# Side-chain swaps in an antibody against a DUF4254 protein

A tryptophan on a helix, surrounded by arginines and aspartates, is the landmark of this site on a DUF4254 domain-containing protein. Its indole ring offers a broad nonpolar face and an NH that can donate a hydrogen bond. The binder is an antibody Fv, a pair of heavy-chain and light-chain variable domains. All structures and outcomes here are computed, and none is confirmed by experiment.

Target sequence: MNPTNATSGNDELEAAVSHLWREYEQAPFPAGLRGAERADIDLVLLDADIAGCVSTWLSRGGSLDDWRRGVLHRRITDLDRILPVLGAMDDAPYWQRLHRLSCLVSGVDPRPTK

Starting design: VH: QVQLQESGPGLVKPSETLSLTCTVSGFLIRHNHAHWVRQAPGKGLEWLGVINVSIGPYYNTPFTSRLTISVDTSKNQFSLKLSSVTAADTAVYYCARMSLLGEDHWGQGTLVTVSS VL: EIVLTQSPDFQSVTPKEKVTITCRASQSISNFLHWYQQKPDQSPKLLIKHASQSVSGIPSRFSGSGSGTDFTLTINSLEAEDAATYYCQQDYQIPYTFGQGTKLEIK

In silico complex, binder last:
Amino acid sequence: MNPTNATSGNDELEAAVSHLWREYEQAPFPAGLRGAERADIDLVLLDADIAGCVSTWLSRGGSLDDWRRGVLHRRITDLDRILPVLGAMDDAPYWQRLHRLSCLVSGVDPRPTK
Amino acid sequence: QVQLQESGPGLVKPSETLSLTCTVSGFLIRHNHAHWVRQAPGKGLEWLGVINVSIGPYYNTPFTSRLTISVDTSKNQFSLKLSSVTAADTAVYYCARMSLLGEDHWGQGTLVTVSS
Amino acid sequence: EIVLTQSPDFQSVTPKEKVTITCRASQSISNFLHWYQQKPDQSPKLLIKHASQSVSGIPSRFSGSGSGTDFTLTINSLEAEDAATYYCQQDYQIPYTFGQGTKLEIK
């Protein structure tokens, strides 16, 4: 890594988020989870809130307003609660990718999810 | 399915506090957020504010001194209080879940008239 | 705050005609511009999300275009049931704002 200025570091982060975002966009929402909850969290709303924050961050060149940053931090907590309780049919890789996107955008280091 | 329903007094006297409740079903508000929007008769839509349970509320600038948005997680309800009302606060008040990515749910609205 | 200016404020239209409503943002909002339809005594109904994305259950005659500051809602073949007030709305940043509205009436 060669941090010559803050813009260079932000460009690398934007590229990483953009790459995962393309994978997210290509992944269908997991079959059978529409209307489902895990740990009392609505999965469609969880997915939509995180995707809204990530897409906004990308469109603003790597920034979020304070309100969306707060939403994203709350949803990272929600992901931390659902990941351990996902069953075999719940498409854990889908949610793990969403978790990593959230952590990159928010600046929080992702926890290992095994 | 997600539903939102506004309730509260339809008539409020000037200088008093307008108080409304949004009862939510189909999702738990402690993991979510909600918006309040109003519309004066014959006028356009005006966004009042939003609350995220973890962060607290954010109010539109003209309302920062008069508006309180709060949450009762045990009843799965959002609430709005607008103090020192005048006739200009006469409007239909909506609560809504305005998704950050594309999905909306709106209450049917409740008319509040500010009159002597 | 981001101001959205719609044009026209009012339009009287004949069924089957093409209708165009514009929305101009006071700063770039990328594609974070949404269109709502509101009929009398009803809640606003989302028609188009993110400038041009279709919404489930909305007739295909409704379409949207634009990005940045200039956005357009098009109704390609107006139906009588489309008489309503139309609003653009941005969620690029808080506070969210709406355009002033465009009222369509049927001749």

Numbering runs sequentially along each chain, with no antibody scheme. Binder residues are labelled heavy-chain or light-chain, and unlabelled residues belong to the target.

At the start, that tryptophan, W67, touches heavy-chain H33, V50, N52 and I55 and light-chain I94. Among the binding loops, or CDRs, CDR-H1 reaches target D40, R74 and R75, CDR-H3 lies along the helix bearing A48 and G52, and the light chain meets T56, S59, R60 and R68. Each candidate is built on and compared with the best design so far, called the reference.

## Heavy-chain H33→P and L100→P

With these two swaps, the antibody is predicted to bind more loosely. In the reference, heavy-chain H33 in CDR-H1 rests against W67, and heavy-chain L100 in CDR-H3 covers D49, G52 and V71. The candidate cannot be placed reliably, so its contacts are unknown. Proline restricts the backbone and removes its NH, which may distort either loop. The starting design remains the reference.

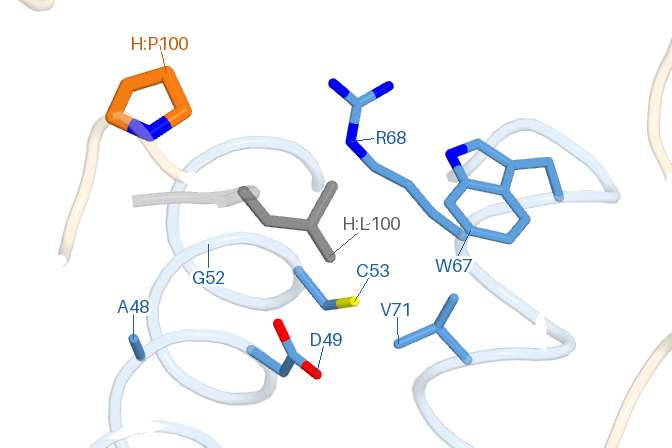
Heavy-chain L100→P is laid onto the reference pose near target D49, G52 and V71, with the old side chain gray, the new one orange and target residues blue. Each close-up shows one of several predicted models, with close polar atoms joined by dashes; the discussion ignores those that don't recur across predictions.

## Heavy-chain L101→Y and light-chain Y92→L

If this pair is tested, it is expected to come out ahead of the reference. Heavy-chain L101 in CDR-H3 touches A48 and A51, and the larger tyrosine keeps both while reaching W21 and G52. In CDR-L3, light-chain L92 gives up the former tyrosine's contacts with R60 but retains a backbone hydrogen bond to R68. Either swap could supply the gain, and both are carried forward.

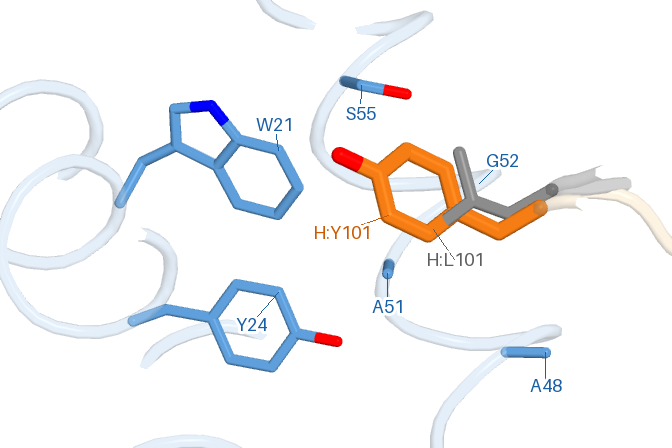
Heavy-chain L101→Y is shown with target W21, A48, A51 and G52.

## Heavy-chain N32→Y and L100→P

For these swaps, binding is expected to fall sharply. Heavy-chain N32 in CDR-H1 hydrogen-bonds to R75 in the reference. The candidate puts a bulky ring there, again replaces the CDR-H3 leucine with proline, and yields no trustworthy pose. Proline is a suspect because it recurs, but the tyrosine may also cost something. Neither is kept.

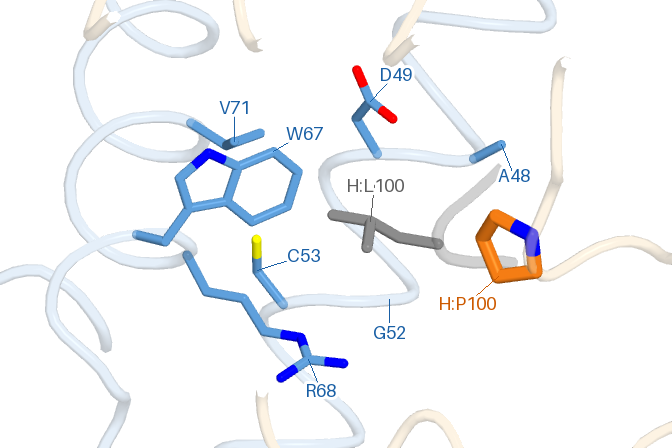
Heavy-chain L100→P appears among target D49, G52, R68 and V71.

## Heavy-chain F27→W and L100→N

Applied to the reference, this pair strongly disfavors predicted binding. Heavy-chain F27 in CDR-H1 leans on L45, where tryptophan would need more room. At heavy-chain position 100, asparagine is close to leucine in size but polar, so it may suit the surface around V71 poorly. The candidate's placement is too uncertain to check either idea, and the reference stands.

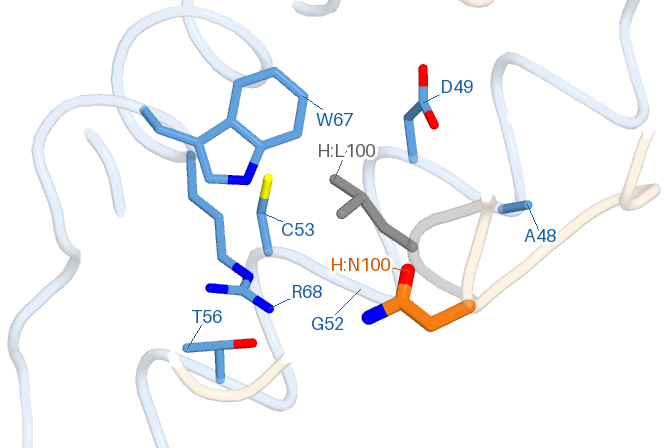
Heavy-chain L100→N is overlaid on the reference pose beside target D49, G52 and R68.

## Light-chain F32→Y

Compared with the reference, this candidate's computed binding is judged better. Light-chain F32 in CDR-L1 lies against T56 and S59. Tyrosine still rests on T56, and now hydrogen-bonds to both side chains and to the T56 backbone. Because the swap comes alone, it earns the credit, probably by offering a hydroxyl to two small polar neighbors. It joins the reference.

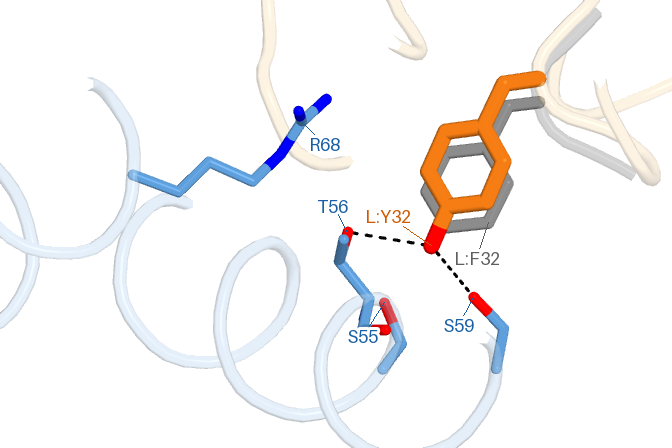
Light-chain F32→Y is drawn with target S55, T56, S59 and R68.

## Heavy-chain N32→Y, H33→P and Y101→L, with light-chain I94→D

Relative to the reference, these swaps make the modelled interaction much weaker. By now heavy-chain H33 hydrogen-bonds to D49 and touches W67 and V71, while light-chain I94 in CDR-L3 also meets W67. The candidate replaces both of these tryptophan partners, along with the asparagine that bonds to R75 and the tyrosine that reaches W21. No dependable pose emerges to help apportion the loss, and all four swaps are dropped.

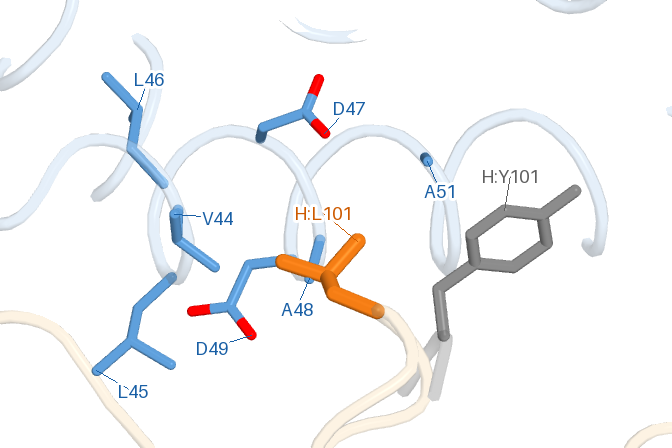
Heavy-chain Y101→L is laid onto the reference pose near target A48, D49 and A51.

## Heavy-chain N32→Y, H33→E and L100→P, with light-chain L92→Y

With this set, the antibody is predicted to bind far more loosely. Glutamate at heavy-chain position 33 would bring a negative charge to where histidine bonds with D49, so repulsion is plausible. However, the CDR-H3 leucine on V71 and the CDR-H1 asparagine on R75 also go, and tyrosine returns to CDR-L3 near R68. The new contacts cannot be assigned with confidence. The reference is unchanged.

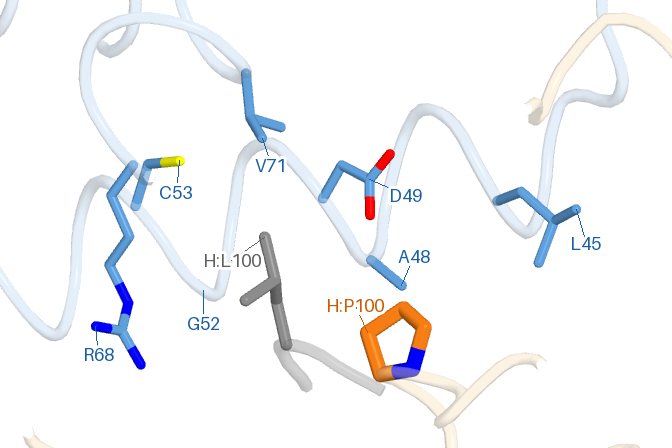
Heavy-chain L100→P is superimposed on the reference pose with target D49, G52 and V71.

## Heavy-chain H31→N, A34→W and Y101→T, with light-chain Y32→F

If tested, this combination should come out ahead of the reference, according to the prediction. In CDR-H1, heavy-chain H31 contacts I41, R75 and D78, whereas asparagine only grazes D40, D42, L45 and R75. Heavy-chain position 34 makes no lasting target contact as either alanine or tryptophan. Heavy-chain T101 keeps only A48 of the tyrosine's partners, and light-chain F32 rests on T56 and S59 without the hydrogen bonds.

The pose also shifts. Heavy-chain H33 gains packing against D49 and a hydrogen bond to W67, and heavy-chain S54 settles against R74. Meanwhile heavy-chain N32 loses its bond to R75, and heavy-chain R97 loses both L45 and its salt bridge to D49.

The swapped residues' own contacts do not explain the gain. A better fit around W67 might, but no single swap can be credited. All four are carried forward.

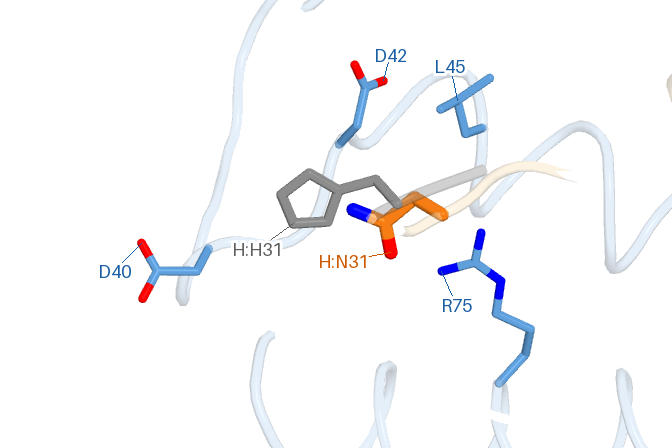
Heavy-chain H31→N is shown near target D40, D42, L45 and R75, with the old binder laid onto the new pose.

## Light-chain D91→R and Q93→N

For these CDR-L3 swaps, binding is expected to fall. Light-chain R91 keeps the backbone hydrogen bond to R68, but brings positive charge to an arginine-rich patch. The shorter light-chain N93 still bonds to R60 and no longer reaches D65. Elsewhere, heavy-chain N32 picks up L45, heavy-chain L100 leaves R68, and light-chain I94 loses its backbone bond to D65. Charge or reach could be responsible, and neither swap is kept.

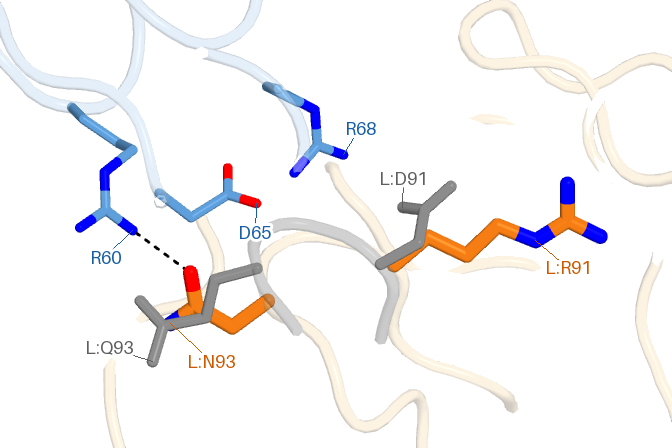
Light-chain Q93→N and D91→R appear with target R60, D65 and R68.

## Heavy-chain T101→L, with light-chain L92→S, Q93→N and I94→S

Applied to the reference, these swaps are predicted to disfavor binding heavily. Light-chain S92 and S94 hydrogen-bond to R60 and D65 respectively, but the leucine's packing on R60 and backbone bond to R68 disappear, as does the isoleucine's contact with W67. Light-chain N93 loses D65, and heavy-chain F27 leaves L45.

Heavy-chain L101 adds A51 and light-chain D91 gains a salt bridge to R68, yet these do not compensate. One reading is that CDR-L3 needs nonpolar bulk that new polar contacts cannot replace. The reference stays.

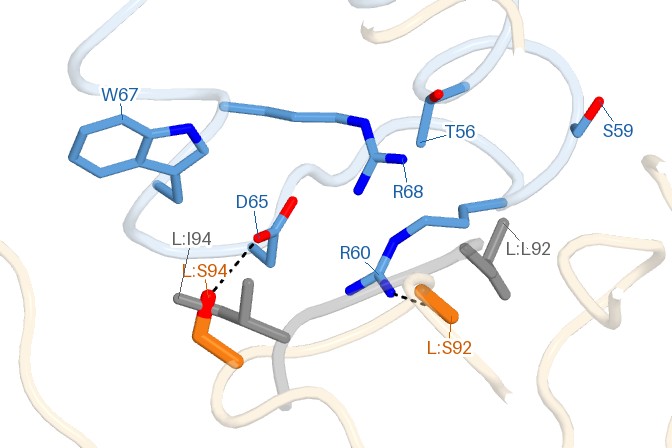
Light-chain L92→S and I94→S are drawn beside target R60, D65, W67 and R68.

## Heavy-chain H33→W and light-chain D91→I

Set against the reference, this candidate's modelled binding is judged far worse. Heavy-chain H33 fits among D49, W67 and V71, hydrogen-bonding to the first two, and tryptophan may be too large for that space. Light-chain D91 makes a backbone bond to R68, and isoleucine removes a negative charge near that arginine. Without a reliable pose, both explanations remain tentative. The candidate is set aside.

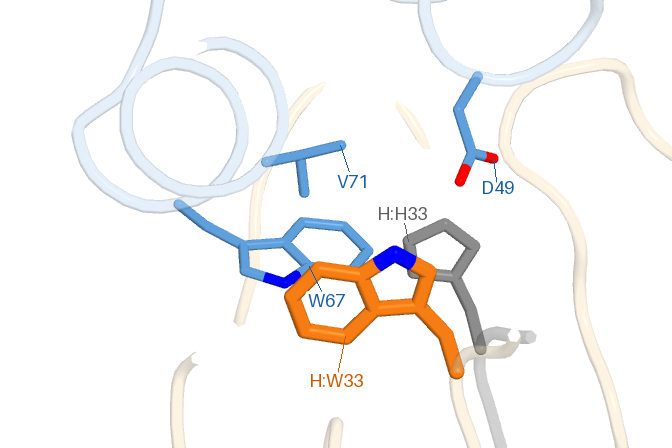
Heavy-chain H33→W is shown among target D49, W67 and V71.

## Heavy-chain H33→D and T101→L, with light-chain L92→Y and Q93→N

Relative to the reference, this set makes the predicted interaction much weaker. Heavy-chain D33 keeps its hold on W67 but loses D49 and V71, as might happen if the two aspartates repel. Heavy-chain L101 touches only A48, as threonine does, while heavy-chain L100 slips off R68 and V71.

Light-chain Y92 moves its backbone bond from R68 to R60, and light-chain N93 and I94 both lose their D65 contacts. The salt bridge from light-chain D91 to R68 appears again without rescuing the candidate. None of the swaps is retained.

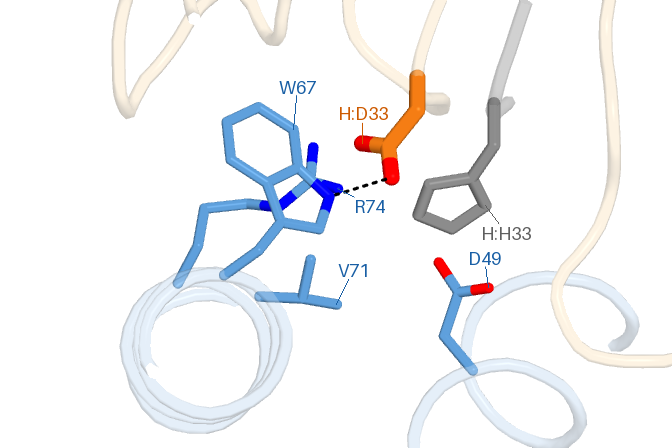
Heavy-chain H33→D appears with target D49, W67, V71 and R74.

## Light-chain L92→Y and I94→D

With this pair, the antibody is expected to bind far more loosely. Light-chain D94 hydrogen-bonds to the W67 backbone, but gives up the isoleucine's packing and sits close to the like charges of D65 and D66. Light-chain Y92 again trades R68 for R60 as its backbone partner. Heavy-chain H33 loses its bond to W67, and light-chain Q93 leaves D65.

New polar links join heavy-chain S54 to R74, light-chain D91 to R68 and light-chain Y96 to D65. Repulsion and lost packing plausibly outweigh them, though the tyrosine may contribute. The reference holds.

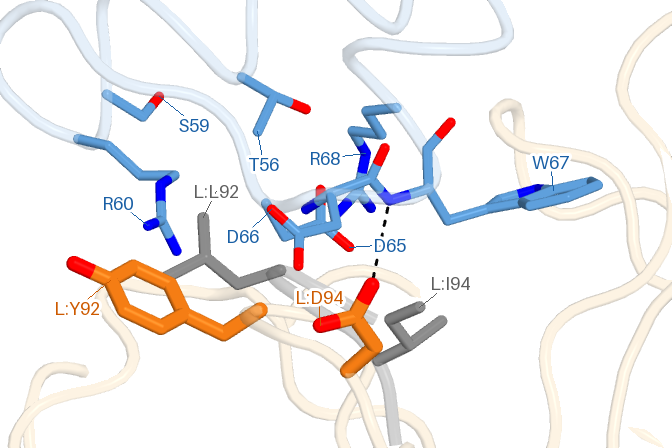
Light-chain L92→Y and I94→D are shown with target R60, D65, D66, W67 and R68.

## Heavy-chain N31→Y and S54→G

If these swaps are tested, they are predicted to finish far behind the reference. Where asparagine only brushes the target, heavy-chain Y31 rests on D40, hydrogen-bonds to R81 and makes a backbone bond with R75. In CDR-H2, glycine lacks a side chain and scarcely reaches the serine's partner, R74.

The pose shifts, heavy-chain H33 loses its D49 packing and W67 hydrogen bond, and heavy-chain N52 leaves W67. Contacts gained at the edge may come at the center's expense. Both swaps are dropped.

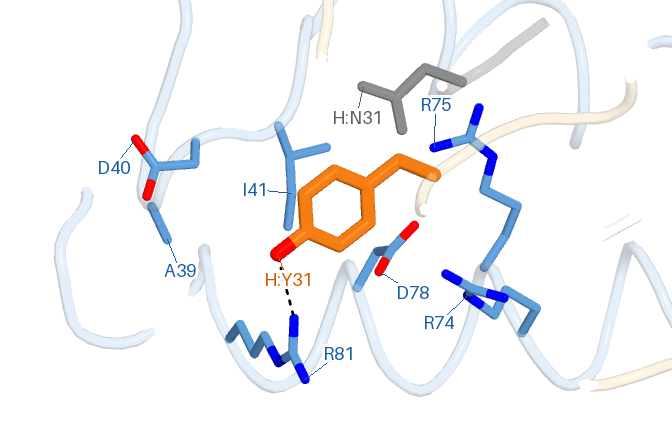
Heavy-chain N31→Y is drawn near target D40, R75, D78 and R81.

## Heavy-chain I51→M, I55→N and L100→Q, with light-chain I94→M

For this combination, binding is expected to fall steeply. In the reference, heavy-chain I55 in CDR-H2 covers W67, G70 and V71, and heavy-chain L100 spans D49, G52, R68 and V71. Polar amides may be poor substitutes at both places. Flexible methionines replace heavy-chain I51, which only skims W67, and light-chain I94, which lies against it. The candidate has no convincing placement, so the causes stay unresolved and the reference is kept.

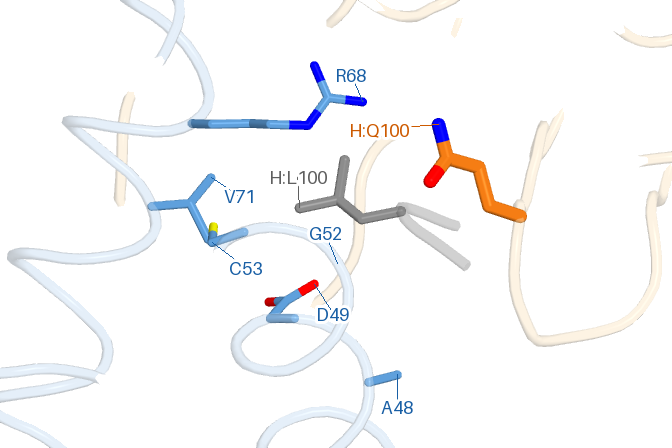
Heavy-chain L100→Q is laid onto the reference pose beside target D49, G52, R68 and V71.

## The resulting design and what the target wants

The best design of the series is: VH: QVQLQESGPGLVKPSETLSLTCTVSGFLIRNNHWHWVRQAPGKGLEWLGVINVSIGPYYNTPFTSRLTISVDTSKNQFSLKLSSVTAADTAVYYCARMSLTGEDHWGQGTLVTVSS VL: EIVLTQSPDFQSVTPKEKVTITCRASQSISNFLHWYQQKPDQSPKLLIKHASQSVSGIPSRFSGSGSGTDFTLTINSLEAEDAATYYCQQDLQIPYTFGQGTKLEIK

It differs from the start by heavy-chain H31→N, A34→W and L101→T and light-chain Y92→L. Its predicted binding is far better than the start's, and its interface is modelled with confidence.

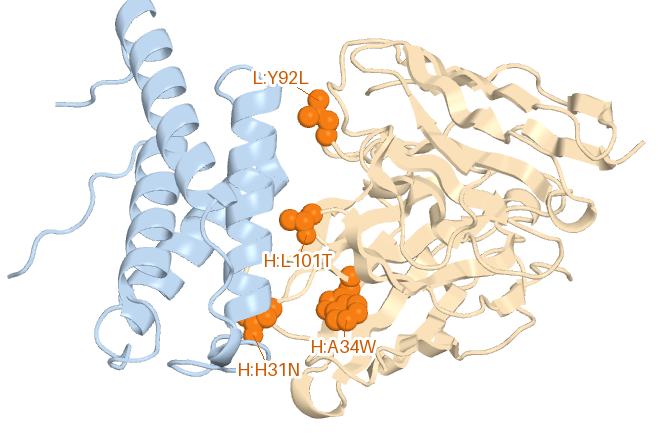
The whole final complex shows the target in pale blue and the binder in pale orange, with side chains that differ from the start as orange spheres.

The predictions favor a binder that encloses W67, here with heavy-chain H33, V50, N52, I55 and Y58 and light-chain I94. Most swaps come in groups, so preferences at single positions are inferences. Histidine appears to suit heavy-chain position 33, where a compact polar ring can bond to both D49 and W67. Branched nonpolar side chains are favored at heavy-chain positions 55 and 100, around V71, and at light-chain positions 92 and 94. Light-chain D91 and Q93 supply polar partners for R68, R60 and D65.

The edges allow more choice. Light-chain position 32 presents an aromatic ring to T56 and S59. Tyrosine wins the only direct comparison, although the best design carries phenylalanine. Tyrosine and threonine at heavy-chain position 101 each appear in an improved candidate, and heavy-chain position 31 seems to need little contact.

The predictions argue against proline, acids or tryptophan at heavy-chain position 33, proline or polar amides at heavy-chain position 100, and an acid at light-chain position 94 beside D65 and D66. They favor preserving the packing around W67 and V71 over gaining hydrogen bonds or salt bridges at its expense.